Designing a nanobody against a Campylobacter RepL protein

The target is a plasmid replication protein RepL domain-containing protein from Campylobacter.

Target sequence: MDKHNFKFNTLTKLFKKILGEKKTLIMELLVENMDENYLVKYTIKEICDELEVSKPTVIQTFKLLEEKAVLTKIKNGLYKLNLSDEL

Starting nanobody, numbered sequentially rather than by an antibody scheme: EVQLVESGGGLVKPGGSLRLSCAASGFTISVNEMAWFRQAPGKEREFVSKIKVSGSTDYADSVKGRFTISRDNAKNSLYLQMNSLRAEDTAVYYCARLPISPSQPSDIWGQGTLVTVSS

Modelled complex:
């Protein structure tokens, strides 16, 4: 058994309990698909279509991330995750 | 260390069935759009099937009703069930991870598995 996979999966379950499955899935999608500069080049519509989740749910999740200063909207369809160790 | 490894190809008679498998490592299949493509000798690689993160599926017209894409998130694996195989299905089949935006292609491909449909 891979200890790293077990701990990562356990963390995901914790987030699902706290935030719900849809918001957790949105966050997982952003992290999985960011580039090496932490940029995510997706529109809200594309996320809704891929995940088959409602627009309000995606917007609420983005608002949460922006309130925590974890996500910055550069423009429509371009977002930055503020997860680097550098400023 | 992101990797896709296909298996399950082989020789099969027309009308037969095969199940292809694709084991993913280094990323989580359940949060990615996954697809099967194929390439016959002397032809361009063509779309076969995809499965969205939501679980919704899409198929090329040439395989609709005969092929079924599925995944097992616990095994981090993608599958293609191929029924009613025809000679024209002969190809190398590739598992792929697709970007969810067509304006930003960042795909990952397996090495492929050969399917030969012959008498």

Every structure and binding effect here is a computer prediction, not a measurement.

What does Glu33→Arg + Ser103→Ala do to the starting nanobody?

Result: This mutant is predicted to strengthen binding greatly and becomes the running best. In the binder's CDR1 loop, Glu33 puts a negative charge beside target Glu50, and arginine turns that likely repulsion into a salt bridge. In CDR3, Ala103 rests against target Lys41, where serine has no lasting contact. Binder Lys52 also gains a salt bridge to target Glu52. The charge reversal is an appealing explanation, but either change could contribute.

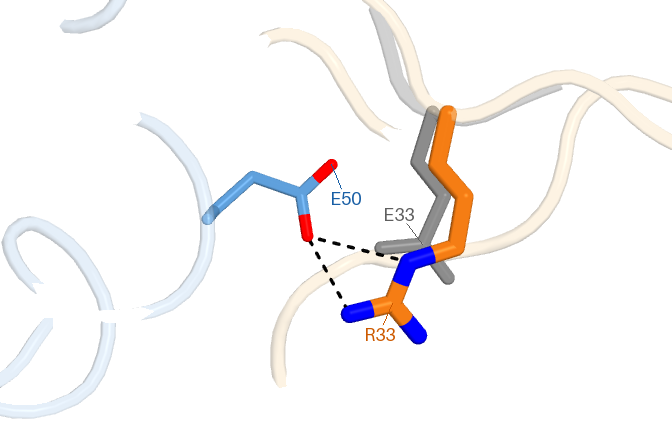
Glu33→Arg beside target Glu50, with the old side chain gray, the new one orange and the target blue. Each close-up shows one of several predicted models, with close polar atoms joined by dashes; a bond that most other predictions lack is treated as absent in the text.

Does Asp107→Ile make a difference?

Result: Predicted binding is essentially unchanged, and the running best keeps aspartate. Neither side chain at this CDR3 position stays in contact with the target, which probably explains why losing the charge matters so little.

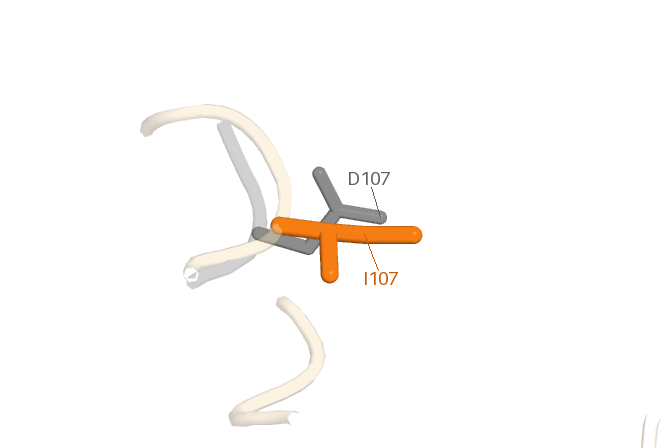
Asp107→Ile, with no target residue near enough to draw.

What about Val31→Leu?

Result: The change is predicted to strengthen binding and joins the running best. Valine in CDR1 lies against target Glu32, while leucine reaches both Glu28 and Glu32, a helical turn apart. Glutamate has a nonpolar stretch below its charged tip, and the longer leucine plausibly covers more of that surface.

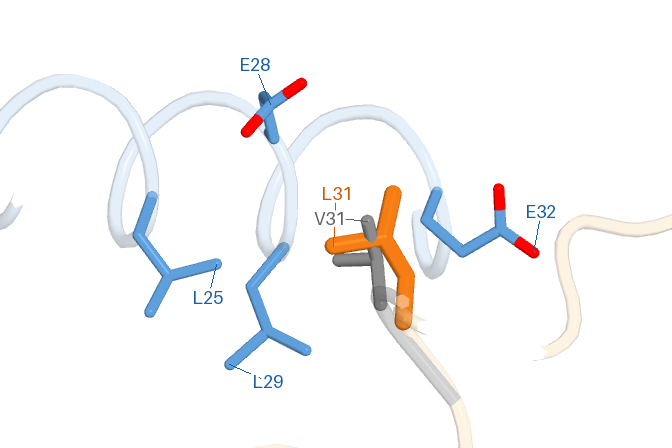
Val31→Leu with target Leu25, Glu28, Leu29 and Glu32.

How does Arg33→Glu + Lys52→Arg fare?

Result: The pair is predicted to weaken binding sharply and is dropped. Binder position 33 gives up its salt bridge and again confronts target Glu50 with a like charge. In CDR2, Lys52 hydrogen bonds to the backbone of target Asp49, lies along Glu50 and pairs with Glu52. Arginine only grazes those residues, despite carrying the same charge.

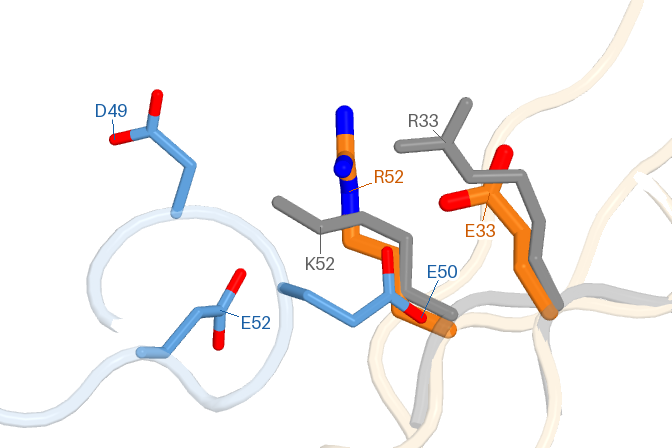
Arg33→Glu + Lys52→Arg with target Asp49, Glu50 and Glu52.

What happens with Thr28→Ile + Arg33→Lys + Ser106→Asn?

Result: Together they are predicted to strengthen binding, and all three enter the running best. Ile28 in CDR1 keeps a backbone hydrogen bond to target Glu32 and adds packing against it. Lys33 preserves the salt bridge to target Glu50. In CDR3, Asn106 brushes target Asn33 and Tyr42, where serine makes no stable contact. Nearby, binder Gln104 now lies against target Lys41 and hydrogen bonds to the backbones of Asn33 and Lys41. This mutant alone cannot show which change matters most.

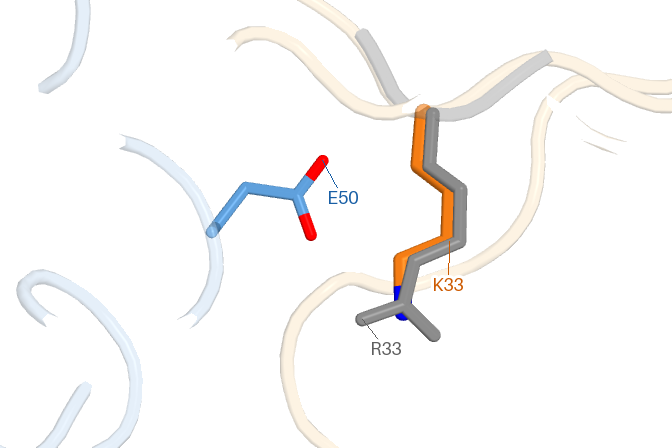
Arg33→Lys beside target Glu50.

What is the effect of Lys33→Tyr + Val53→Lys?

Result: Binding is predicted to weaken greatly, so the running best stands. Lys33 pairs with target Glu50, and Val53 in CDR2 nestles against target Glu50 and Leu51. The mutant cannot be placed reliably on the target, so its contacts are unknown. Tyrosine cannot form a salt bridge, though, and a long, charged lysine may fit poorly where valine sits.

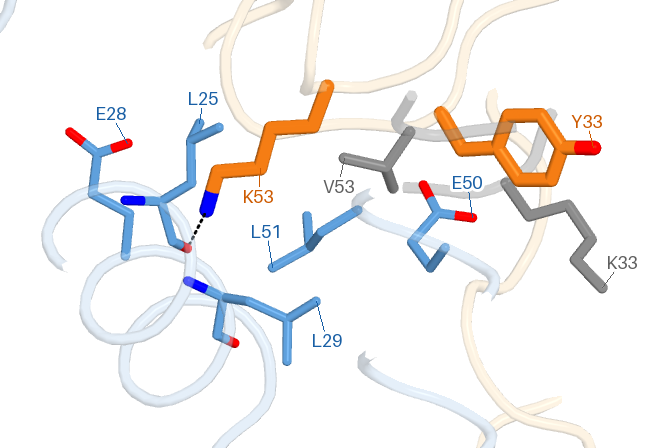
Lys33→Tyr + Val53→Lys with target Leu25, Glu28, Leu29, Glu50 and Leu51.

How about Ser54→Lys + Ala103→His + Asn106→Ser?

Result: This combination is predicted to weaken binding severely and is set aside. In the running best, Ser54 in CDR2 shares a backbone-to-backbone hydrogen bond with target Glu50, touches Leu51 and hydrogen bonds to Glu52. Binder Ala103 and Asn106 make only glancing contacts. Ser54 seems to have the most to lose, but without a dependable model of the complex, the cause stays open.

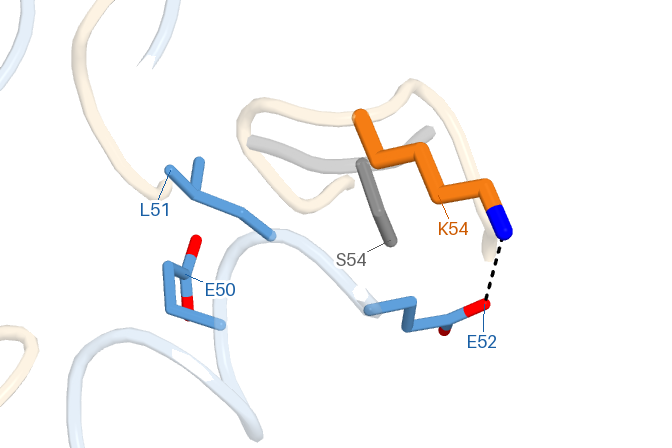
Ser54→Lys with target Glu50, Leu51 and Glu52.

Where does Ser56→Leu + Ile100→Trp + Gln104→Arg lead?

Result: The mutant is predicted to weaken binding by a wide margin, and none of it is kept. Leu56 in CDR2 touches target Glu52 but cannot supply serine's hydrogen bond. In CDR3, Trp100 retains isoleucine's contacts with target Tyr42 and Glu50 and adds Leu29, Glu46 and Ile47. Arg104 still meets target Lys41 but loses glutamine's hydrogen bonds to the target backbone. Binder Ser54 also loses its bond to target Glu52. The extra packing apparently cannot make up for the missing polar contacts.

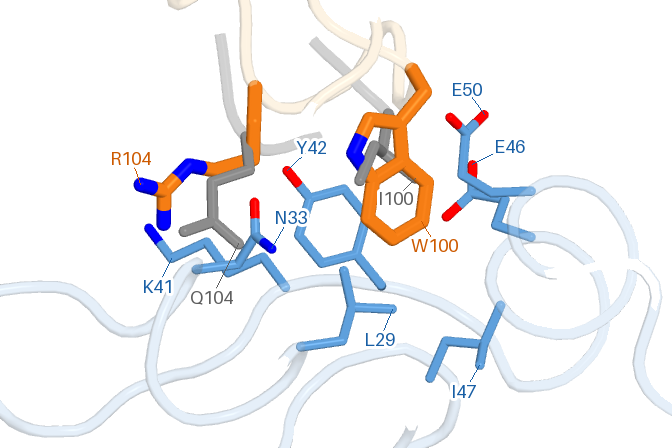
Ile100→Trp + Gln104→Arg with target Leu29, Asn33, Lys41, Tyr42, Glu46, Ile47 and Glu50.

What does Ser54→Lys do on its own?

Result: This single change is enough to weaken predicted binding greatly, so serine stays. Lysine still lies against target Leu51 and Glu52, but the hydrogen bonds to Glu50 and Glu52 disappear. The losses spread: binder Lys52 gives up its salt bridge, and binder Ser101 and Gln104 lose bonds to the backbones of target Lys41 and Asn33, respectively. A small side chain here may be what lets the loops sit closely, even beside an acidic patch.

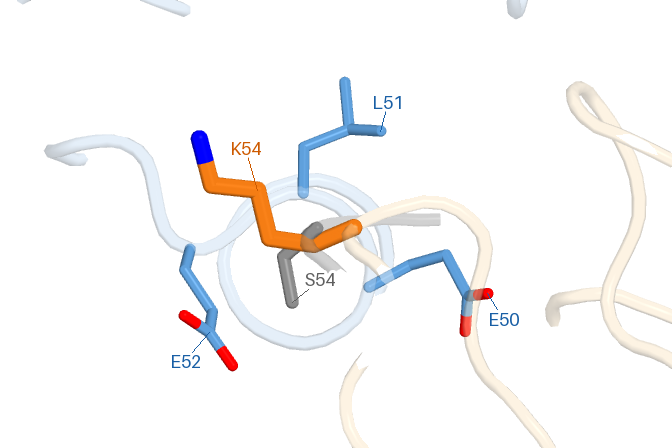
Ser54→Lys alone, beside target Glu50, Leu51 and Glu52.

What if the next change is the reversion Ile28→Thr?

Result: Predicted binding is about level with the running best, which retains isoleucine. Threonine loses the packing against target Glu32 but keeps the backbone hydrogen bond. That suggests the packing is worth little, and that the earlier three-change gain owes more to Lys33, Asn106 or both.

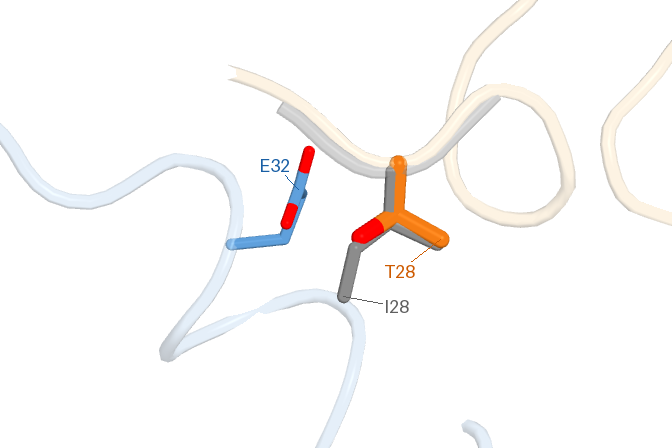
Ile28→Thr beside target Glu32.

How does Val53→Leu + Gln104→Glu compare?

Result: It is predicted to weaken binding substantially and is discarded. No trustworthy binding arrangement emerges, leaving only the old contacts as clues. Leucine may crowd valine's place against target Glu50 and Leu51. Glutamate resembles glutamine in shape but lacks its hydrogen bond donor, which could break the links to the backbones of target Asn33 and Lys41.

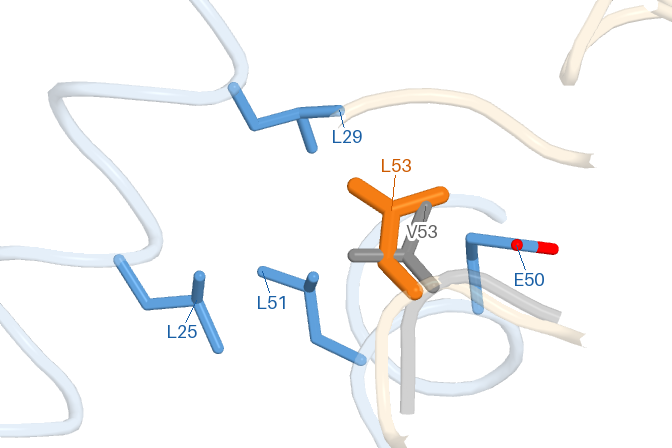
Val53→Leu with target Leu25, Leu29, Glu50 and Leu51.

What comes of Val53→Thr + Ser54→Thr?

Result: These changes are predicted to weaken binding greatly, and neither is carried forward. The original residues hold CDR2 against the target from Glu50 to Glu52, whereas the mutant's position is uncertain. Threonine brings a hydroxyl to nonpolar position 53 and an extra methyl to position 54, and either might disturb a close fit.

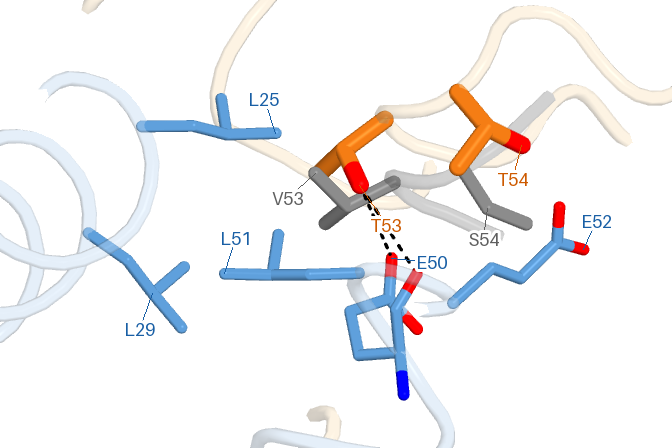
Val53→Thr + Ser54→Thr with target Leu25, Leu29, Glu50, Leu51 and Glu52.

And Lys52→Ile + Ile100→Lys?

Result: The swap is predicted to weaken binding sharply, leaving the running best in place. The modelled complex is too uncertain to read. Isoleucine cannot replace Lys52's salt bridge to target Glu52, and lysine puts a charge where Ile100 offers a nonpolar surface to target Tyr42 and Glu50. Net charge is the same, so placement seems to matter.

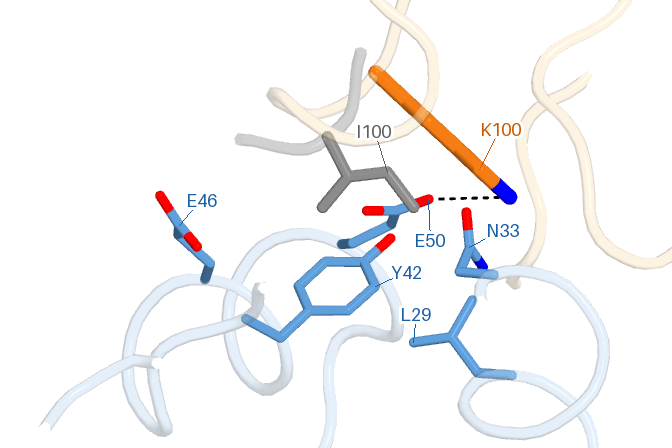
Ile100→Lys with target Leu29, Asn33, Tyr42, Glu46 and Glu50.

What does Ile28→His + Ser54→Met bring?

Result: Binding is expected to weaken greatly, and the mutant is dropped. His28 keeps isoleucine's contacts with target Glu32 and adds a hydrogen bond. Met54 still touches target Leu51 and Glu52 but loses serine's hydrogen bonds, and binder Lys52 loses its salt bridge. The resemblance to Ser54→Lys suggests trouble at position 54, although methionine is not tested alone.

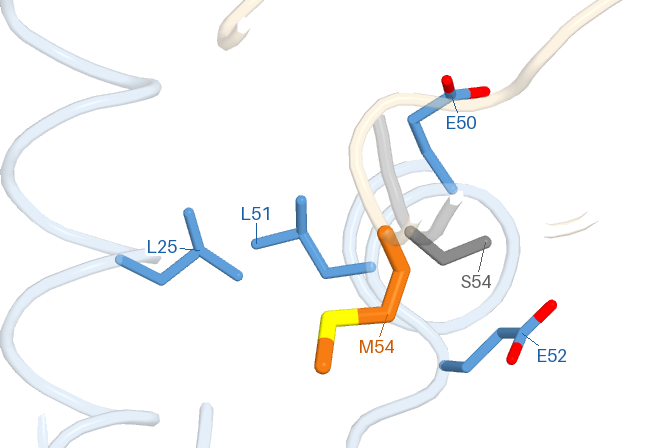
Ser54→Met with target Leu25, Glu50, Leu51 and Glu52.

How does the nanobody respond to Ser56→Tyr + Ile100→Leu?

Result: The pair is predicted to weaken binding severely and is not kept. Tyr56 merely skims target Glu52, where serine forms a hydrogen bond. Leu100 maintains contact with target Tyr42 and Glu50 and adds Leu29. Meanwhile, binder Ser54 loses its bond to target Glu52, and binder Ser101 and Gln104 lose links to the target backbone. Again, wider packing comes with a thinner hydrogen bond network.

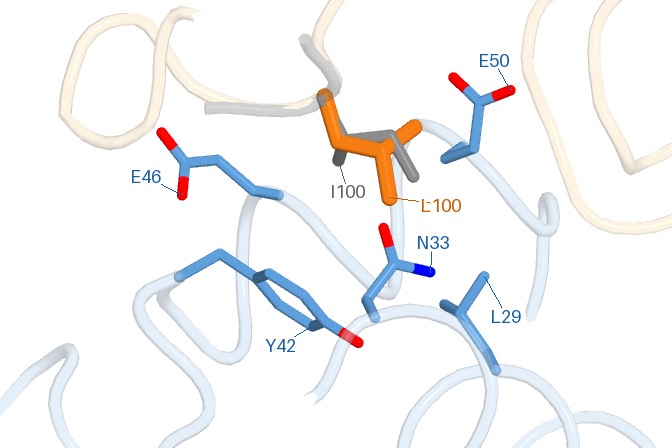
Ile100→Leu with target Leu29, Asn33, Tyr42, Glu46 and Glu50.

What follows from Leu31→Gln + Ser101→Arg?

Result: This mutant is predicted to weaken binding greatly, so the running best holds. Leu31 normally covers target Glu28 and Glu32, while Ser101 in CDR3 touches target Tyr42 and hydrogen bonds to Glu46 and the Lys41 backbone. Added polarity at 31 or bulk at 101 could be responsible, but there is no reliable bound structure to tell.

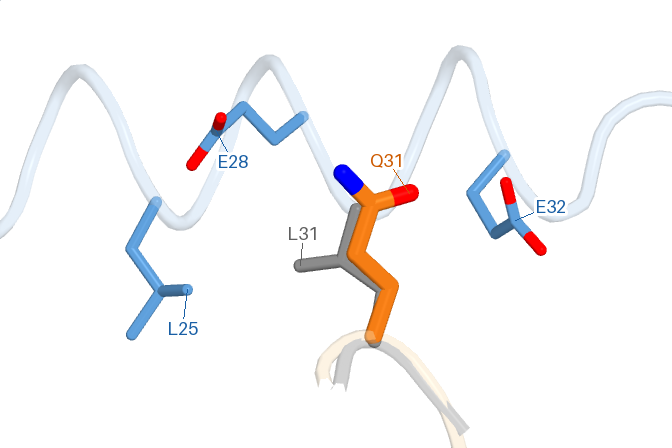
Leu31→Gln laid onto the running best's pose, with target Leu25, Glu28 and Glu32.

What does Ser101→Arg do by itself?

Result: It is predicted to weaken binding greatly, and serine is retained. Arginine keeps the contacts with target Lys41 and Tyr42 and forms a salt bridge with Glu46. However, binder Gln104 loses its bonds to the backbones of target Asn33 and Lys41, and binder Ile28 loses its packing against target Glu32. Making room for arginine may shift the nanobody at a cost the salt bridge cannot repay.

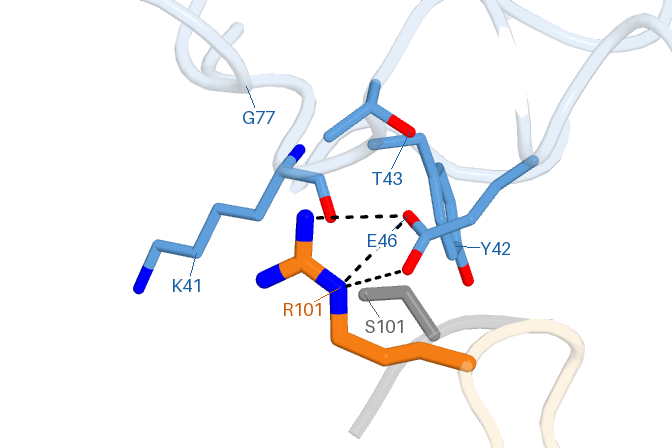
Ser101→Arg with target Lys41, Tyr42, Thr43, Glu46 and Gly77.

The overall best design carries Thr28→Ile + Val31→Leu + Glu33→Lys + Ser103→Ala + Ser106→Asn. It is predicted to bind far more strongly than the start, and its interface is modelled with confidence.

Final sequence: EVQLVESGGGLVKPGGSLRLSCAASGFIISLNKMAWFRQAPGKEREFVSKIKVSGSTDYADSVKGRFTISRDNAKNSLYLQMNSLRAEDTAVYYCARLPISPAQPNDIWGQGTLVTVSS

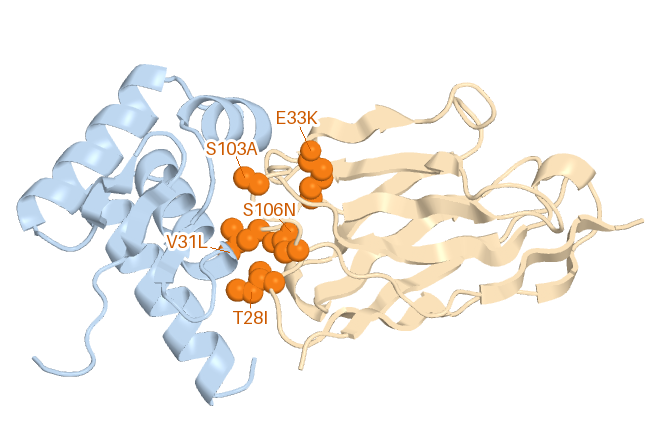
The final complex, with the target pale blue, the binder pale orange and side chains that differ from the start as orange spheres.

So what does this target want? Its binding surface is largely acidic, and the predictions favor positive charge at particular binder positions: lysine or arginine at 33 for target Glu50, and lysine at 52 for target Glu52. They favor moderately sized nonpolar residues for packing, with binder Leu31 on target Glu28 and Glu32, Val53 on target Glu50 and Leu51, and Ile100 on target Tyr42 and Glu50.

The favored design also keeps small hydrogen bonding serines at binder positions 54, 56 and 101, and Gln104 to reach the target backbone. The evidence is clearest at 31, 54 and 101, where changes are tested singly, while 28 and 107 tolerate the single changes tried. The predictions argue against an acid facing target Glu50, against bulky replacements for those serines, and against extra packing or charge that comes at the expense of existing hydrogen bonds.